# Editing a helical minibinder against a 4,5-dioxygenase

The starting design was a minibinder of 63 residues, folded into three helices. Its target was a 4,5-dioxygenase from Alphaproteobacteria, and the chain shown may be only one domain of that enzyme.

Target sequence: MTTITGYHAHVYYDPAQKADAQRLCETLRDHFGIPMGRMHDAAVGPHPRGSCQLTVTPEKFSDVMQWLVVNRNGFTIFAHALSGDEIKDHTDHVIWLGPSEPLDLSKLR

Starting binder sequence: SVVERILNKIEFLIESYEAYMSDEEYNRFESTLKRAKKSGDEKAARRFKKIVEKFIEEIKREQ

Predicted complex (target, then binder):
Amino acid sequence: MTTITGYHAHVYYDPAQKADAQRLCETLRDHFGIPMGRMHDAAVGPHPRGSCQLTVTPEKFSDVMQWLVVNRNGFTIFAHALSGDEIKDHTDHVIWLGPSEPLDLSKLR
Amino acid sequence: SVVERILNKIEFLIESYEAYMSDEEYNRFESTLKRAKKSGDEKAARRFKKIVEKFIEEIKREQ
Repeated sequence: MTTITGYHAHVYYDPAQKADAQRLCETLRDHFGIPMGRMHDAAVGPHPRGSCQLTVTPEKFSDVMQWLVVNRNGFTIFAHALSGDEIKDHTDHVIWLGPSEPLDLSKLR
Repeated sequence: SVVERILNKIEFLIESYEAYMSDEEYNRFESTLKRAKKSGDEKAARRFKKIVEKFIEEIKREQ
């Protein structure tokens, strides 16, 4: 049985929208009390463009995702589980709000 | 290459846990990663991976 210990939600943005994306991420951090990563300007790890990570507990996941459905302001959100299986977490255990984007899975091998 | 796979794993671990790192810790890891990518030294990369993994274990214990 796969156990989910948490989630990451990645907010994707192009350089021109970075400031708006930062405000979205900071609102998530402050409203839900969740850890926020850095506002990357370019692709890091498997992510295809600039992004910022929020870490979400299972207990907060429903509220965070419901908020994002309504309030993401058109930003693509790549959410995925933390199950201990990094490949499946980026392929099978995923939720996309907005159009999905190709990930560089070679970074996970 | 083996060294490239090790370095990709390190980069992923840093990115995955960056929210728990101070800016000083994060910048130290990123600087070390950049140097390791330039050198391609597999033994150094394996030692660095262990250092990052121990740091992450400590984060997990504090949760």

Nothing here was measured: the structures were computed, and every binding outcome was inferred from them.

The binder's first helix made most of the contacts. At one end, its Arg5, Asn8 and Glu11 met the target's Lys107 and Arg109, while its Lys9 and Phe12 reached the target's Glu86, His90 and Leu108. Farther along, the binder's Glu15 hydrogen-bonded to the target's His47 and Gln53. Binder residues 18 to 26, rounding the turn into the second helix, gripped the target loop from Pro35 to His40.

Each variant was built from the best design so far, called the reference, and compared with it.

## 1. p.Lys54Arg

Lys54, in the binder's third helix, had no lasting contact with the target. With arginine in its place, predicted binding was unchanged. Arg54 made no steady contact either, and trading one positive side chain for another away from the interface probably altered little. The starting design remained the reference.

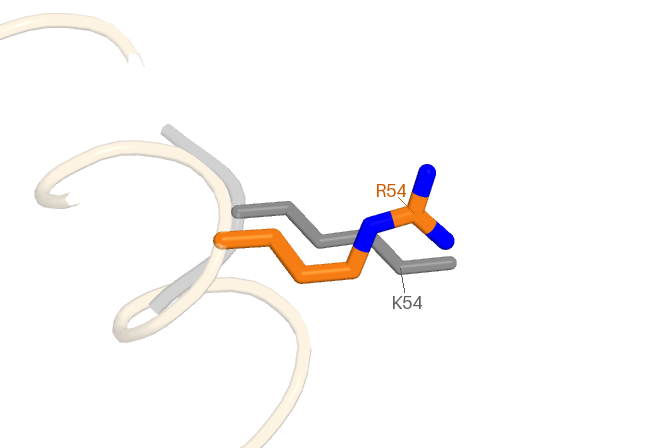
The p.Lys54Arg edit, with the old side chain in gray and the new one in orange; target residues, blue in these close-ups, are too distant to appear. Throughout, dashed lines are the polar contacts of just the one model drawn; some don't hold up in repeat predictions, and the text doesn't count them.

## 2. p.Asp23Ala

Asp23, early in the binder's second helix, formed a salt bridge with the target's Arg38. The alanine variant came out behind in the prediction and was dropped. Ala23 only grazed Arg38. A methyl group cannot pair with arginine's positive charge, so the missing bridge was the likely cost.

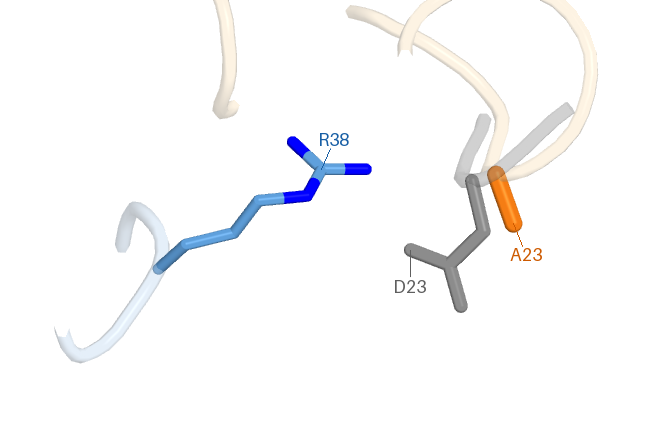
The p.Asp23Ala edit beside the target's Arg38.

## 3. p.Asp23Tyr and p.Tyr26Asp

These edits exchanged two side chains in the binder's second helix: Asp23, which paired with the target's Arg38, and Tyr26, which lay against it. Predicted affinity fell sharply, and neither edit was kept.

Asp26 took over the salt bridge, but Tyr23 found no steady partner. The binder's first helix gained contacts with the target's Val44 and Pro46, while its Glu15 lost hydrogen bonds to the target's Gln53 and its Glu18 lost a backbone bond to Arg38. The placement of acid and ring seemed to matter, although the two edits could not be judged separately.

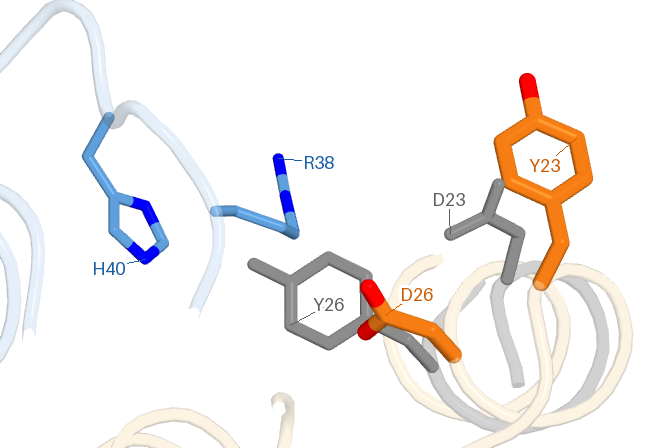
The p.Asp23Tyr and p.Tyr26Asp edits with the target's Arg38 and His40.

## 4. p.Phe12Ala and p.Met21Tyr

Phe12, in the binder's first helix, nestled against the target's Glu86, His90 and Leu108. Met21, in the following loop, hydrogen-bonded through its backbone to the target's Arg38. Together, the edits were computed to be strongly unfavorable and were discarded.

The variant could not be placed reliably on the target. Removing the phenyl ring may have left a gap in the interface, but the tyrosine could also have disturbed the binder's turn.

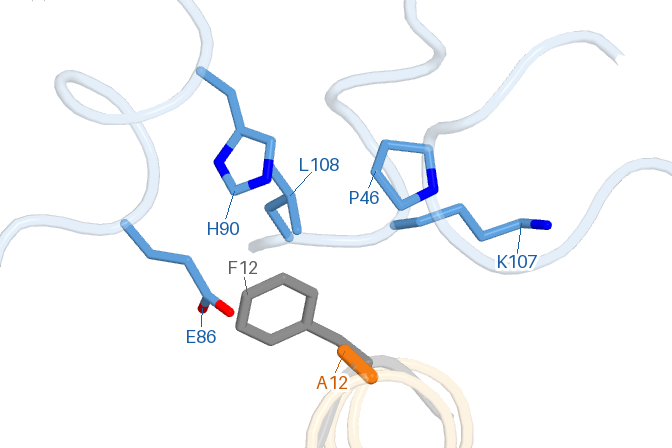
The p.Phe12Ala edit among the target's Pro46, Glu86, His90, Lys107 and Leu108.

## 5. p.Glu11Gln

Glu11, in the binder's first helix, made a salt bridge with the target's Lys107. Glutamine, similar in shape but uncharged, was predicted to improve binding, and this variant became the reference.

Gln11 had no steady target contact, and the binder's Glu15 also lost its hydrogen bonds to the target's His47 and Gln53. These losses did not explain the gain. Exposed salt bridges compete with water, so this one may have been worth little.

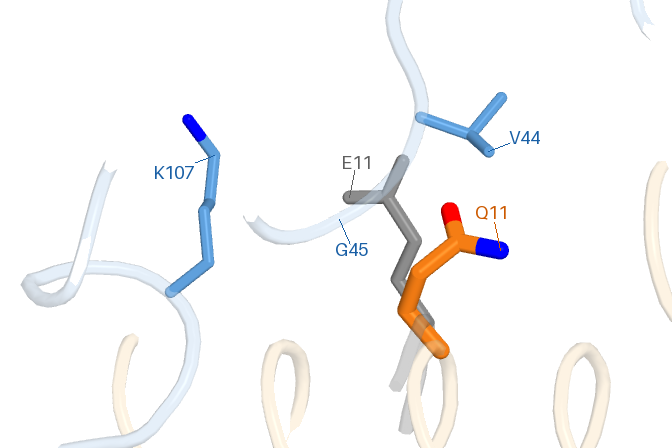
The p.Glu11Gln edit near the target's Val44, Gly45 and Lys107.

## 6. p.Ser22Asp

Ser22, in the loop between the binder's first two helices, just brushed the target's Arg38. Aspartate left predicted affinity about level, so the reference stood. Asp22 was equally peripheral and formed no salt bridge, suggesting that an acid needed closer placement to take advantage of the arginine.

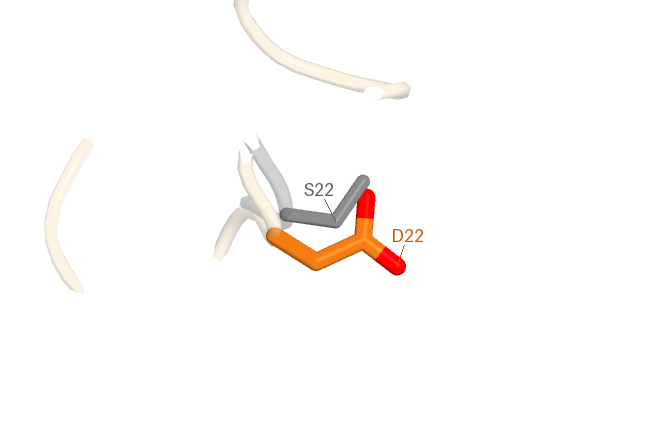
The p.Ser22Asp edit, with no target residue near enough to be drawn.

## 7. p.Ala19Leu

Ala19, near the end of the binder's first helix, fitted against the target's Pro35 and Met36. Leucine was predicted to impair binding and was not retained.

Leu19 additionally reached the target's Gly37. The binder's Glu15 regained its bonds to the target's Gln53, and its Glu18 formed a salt bridge with Arg38. However, binder residues Glu18, Tyr20 and Met21 lost contacts with the target's Gly37, Pro35 and Arg38, respectively. The larger side chain may have wedged its neighbors away from the loop.

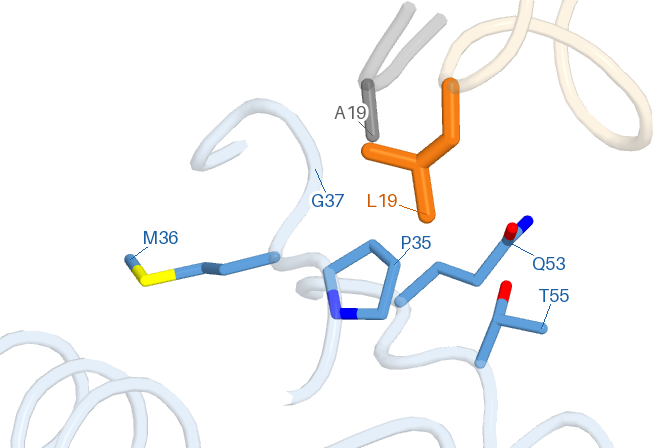
The p.Ala19Leu edit with the target's Pro35, Met36, Gly37, Gln53 and Thr55.

## 8. p.Asn8Gln

In the reference, the first-helix residue Asn8 hydrogen-bonded to the backbone of the target's Ser106 and Arg109 and rested against its Lys107. Lengthened by one carbon to glutamine, it gave a variant that came out far behind in the prediction and was set aside.

Gln8 kept both hydrogen bonds but leaned on Arg109 instead of Lys107, and the binder's Arg5 lost its hold on Arg109. Farther along, binder residues Glu15, Ser16 and Tyr20 gained contacts with the target's Gln53, His8 and Thr55, respectively. Accommodating the longer amide may have shifted the whole helix.

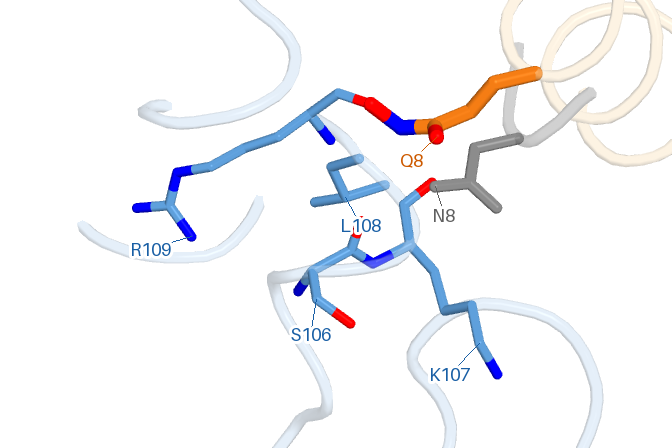
The p.Asn8Gln edit beside the target's Ser106, Lys107, Leu108 and Arg109.

## 9. p.Gln11Lys

The binder's Gln11 had no persistent target partner. When it became lysine, predicted binding was greatly reduced, and glutamine stayed. Lys11 scarcely reached the target's Gly45, and the binder's Arg5 again lost contact with the target's Arg109. Since glutamate here had paired with the target's Lys107, repulsion between the lysines was a plausible cause.

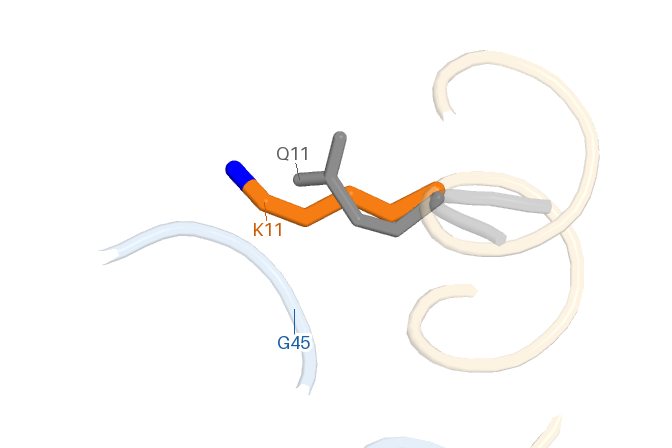
The p.Gln11Lys edit near the target's Gly45.

## 10. p.Tyr26Trp

Tyr26, in the binder's second helix, lay against the target's Arg38, an arrangement that often suits aromatic rings. Predicted affinity fell with tryptophan, so tyrosine was retained. Trp26 touched the target's His40 as well as Arg38. The contacts offered no clear reason for the decline, though the larger ring may have fitted less comfortably.

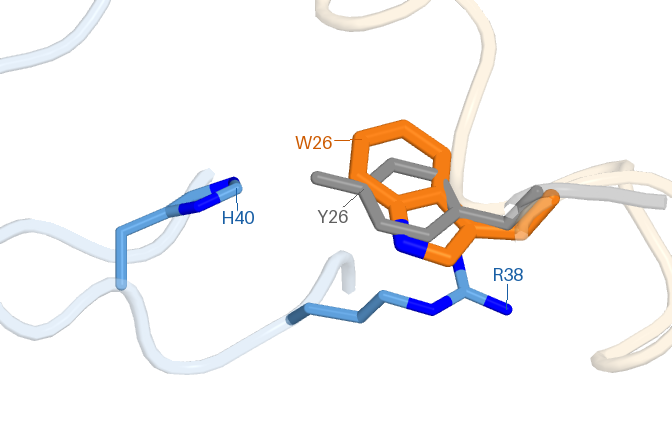
The p.Tyr26Trp edit with the target's Arg38 and His40.

## 11. p.Asn8Asp

The binder's Asn8, bonded to the backbone of the target's Ser106 and Arg109 and resting on its Lys107, was replaced by aspartate. The edit was computed to be roughly neutral and was not adopted.

Asp8 lost the backbone bonds but stayed against Lys107 and formed a salt bridge with it, perhaps an even trade. Alongside the glutamine result, this suggested that side-chain length mattered more here than the choice of amide or acid.

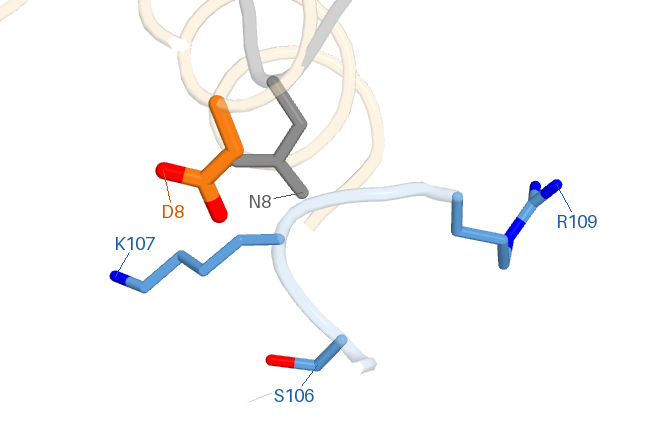
The p.Asn8Asp edit with the target's Ser106, Lys107 and Arg109.

## 12. p.Tyr20His

Tyr20, at the end of the binder's first helix, pressed against the target's Pro35. Histidine was computed to be unfavorable, leaving the reference in place.

His20 only skimmed the target's Pro35 and Thr55, although the binder's Glu15 recovered hydrogen bonds to the target's His47 and Gln53. The smaller, more polar ring probably covered the proline's nonpolar surface less well.

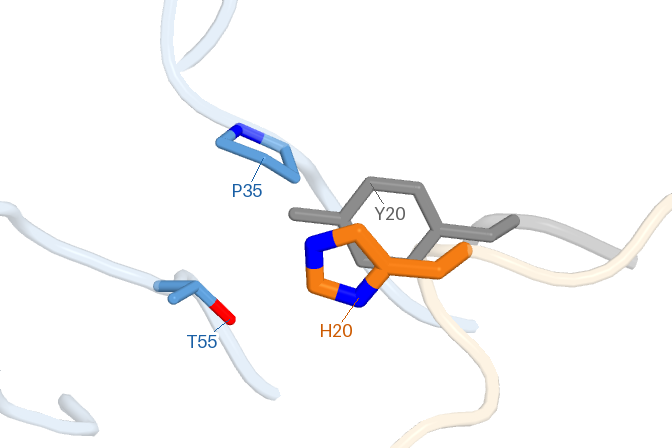
The p.Tyr20His edit near the target's Pro35 and Thr55.

## 13. p.Gln11His

The binder's Gln11, still without a steady target contact, was changed to histidine. Predicted binding was essentially unchanged, and glutamine was kept. His11 made only glancing contact with the target's Gly45. Histidine is mostly uncharged at neutral pH, so the result fitted a preference for a neutral side chain over either glutamate or lysine.

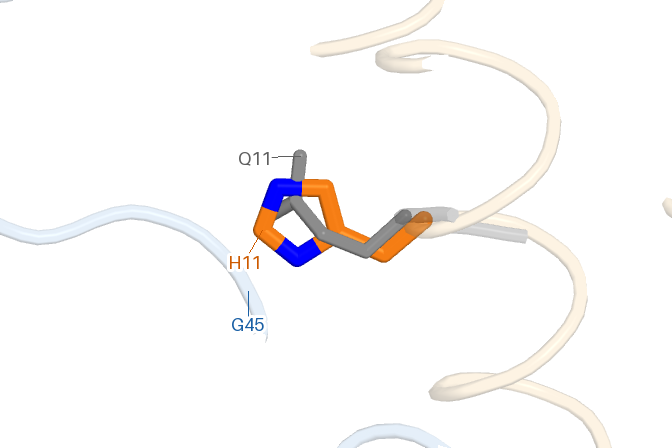
The p.Gln11His edit near the target's Gly45.

## 14. p.Arg5Lys and p.Glu18Lys

Early in the binder's first helix, Arg5 leaned on the target's Arg109. Near its other end, Glu18 lay along the target's Gly37, Arg38 and His40, hydrogen-bonding to the last two. The pair of lysines was predicted to impair binding severely and was rejected.

No dependable bound arrangement emerged. Reversing the charge beside Arg38 could have introduced repulsion and broken those hydrogen bonds, but neither edit was tested alone.

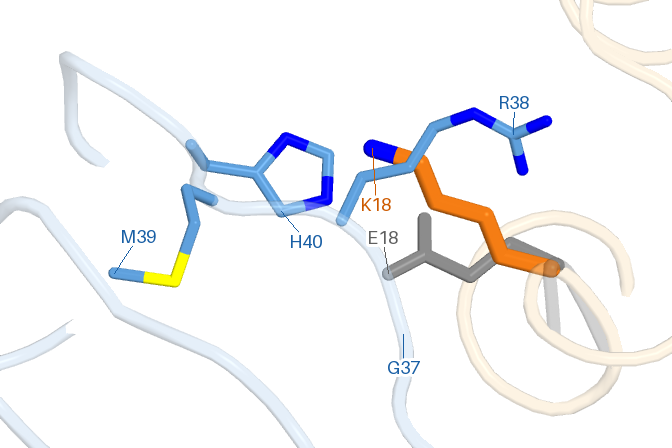
The p.Glu18Lys edit, with the variant laid onto the earlier design's pose, beside the target's Gly37, Arg38, Met39 and His40.

## 15. p.Ser22Glu and p.Phe55Ala

The binder's loop residue Ser22 lightly touched the target's Arg38, while Phe55, in its third helix, had no steady target contact. This variant came out ahead in the prediction, and both edits entered the reference.

Glu22 still only brushed Arg38, and Ala55 made no steady contact, so the interface did not explain the gain. Longer-range attraction to the arginine or altered packing within the binder was possible, but neither edit could be credited alone, especially as aspartate at position 22 had made little difference.

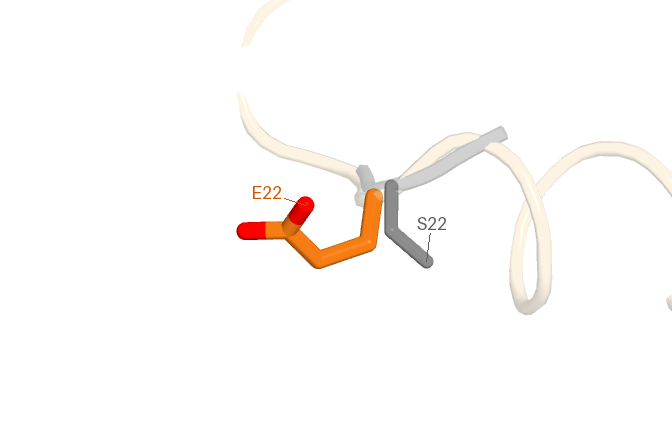
The p.Ser22Glu edit, with no target residue close enough to appear.

## 16. p.Glu15Leu

By this point, Glu15 in the binder's first helix lay against the target's Val44 and hydrogen-bonded to the backbone of its Gly45. With leucine, predicted affinity rose, and the edit was carried forward.

Leu15 gave up the hydrogen bond but stayed against Val44, and the binder's Glu18 gained a salt bridge with the target's Arg38. Leucine probably suited the nonpolar valine better and avoided the cost of partly burying a charge.

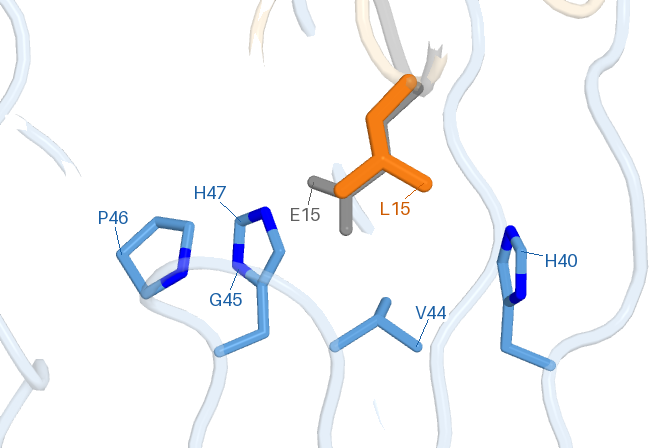
The p.Glu15Leu edit among the target's His40, Val44, Gly45, Pro46 and His47.

## 17. p.Arg5Ser

Arg5, in the binder's first helix, rested against the target's Arg109. Serine came out about even in the prediction, so arginine stayed. Ser5 hydrogen-bonded to the backbone of Arg109, which may have compensated for the lost side-chain contact.

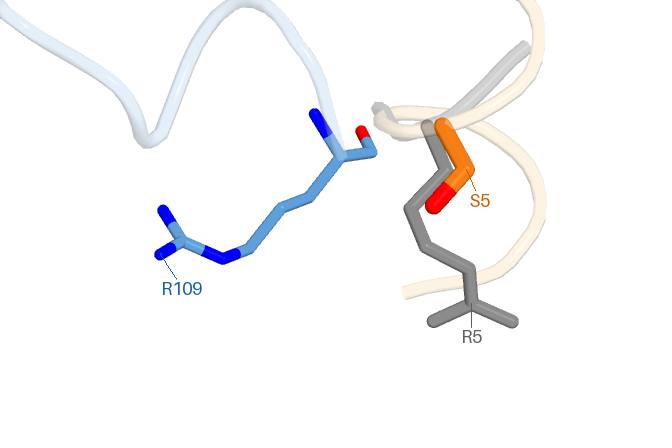
The p.Arg5Ser edit beside the target's Arg109.

## The final design

The best design was variant 16, carrying p.Glu11Gln, p.Glu15Leu, p.Ser22Glu and p.Phe55Ala. Its predicted binding was greatly improved over the start, and its interface was modelled with confidence.

Final binder sequence: SVVERILNKIQFLILSYEAYMEDEEYNRFESTLKRAKKSGDEKAARRFKKIVEKAIEEIKREQ

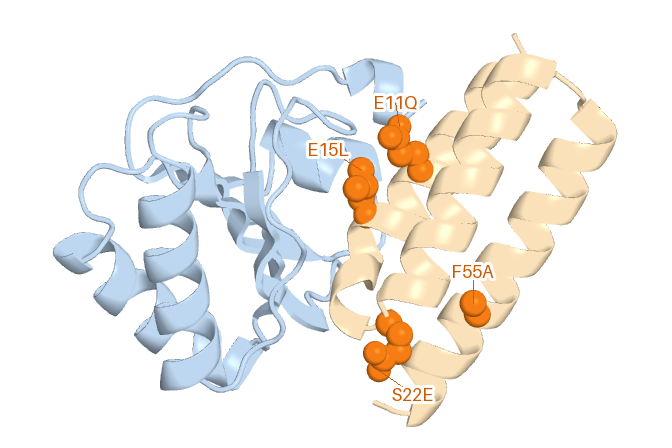
The whole final complex, with the target in pale blue, the binder in pale orange and the side chains that differ from the start as orange spheres.

## What this target wants from a binder

The predictions favored a close fit around the target's Pro35 to His40 loop. On the binder, that meant a small Ala19, a Tyr20 ring against the proline, and Glu18, Asp23 and Tyr26 gathered around the target's Arg38, with the backbone of binder Met21 also bonded to it. The case for Glu18 rested on its contacts and a paired edit.

Along the binder's first helix, the predictions favored nonpolar Leu15 against the target's Val44, a neutral residue at position 11, and a short asparagine or aspartate at position 8 beside the target's Lys107. The binder's Phe12 and Lys9 held the patch around the target's Glu86, though neither was tested alone. Binder position 5 accepted arginine or serine, and Glu22 and Ala55 were supported only as a pair.

The predictions disfavored extra bulk at binder positions 8, 19 and 26, histidine at 20, lysine at 11, and removing the acid from 23. Added contacts and salt bridges were unreliable guides on their own, so each edit was best judged by how the whole interface responded.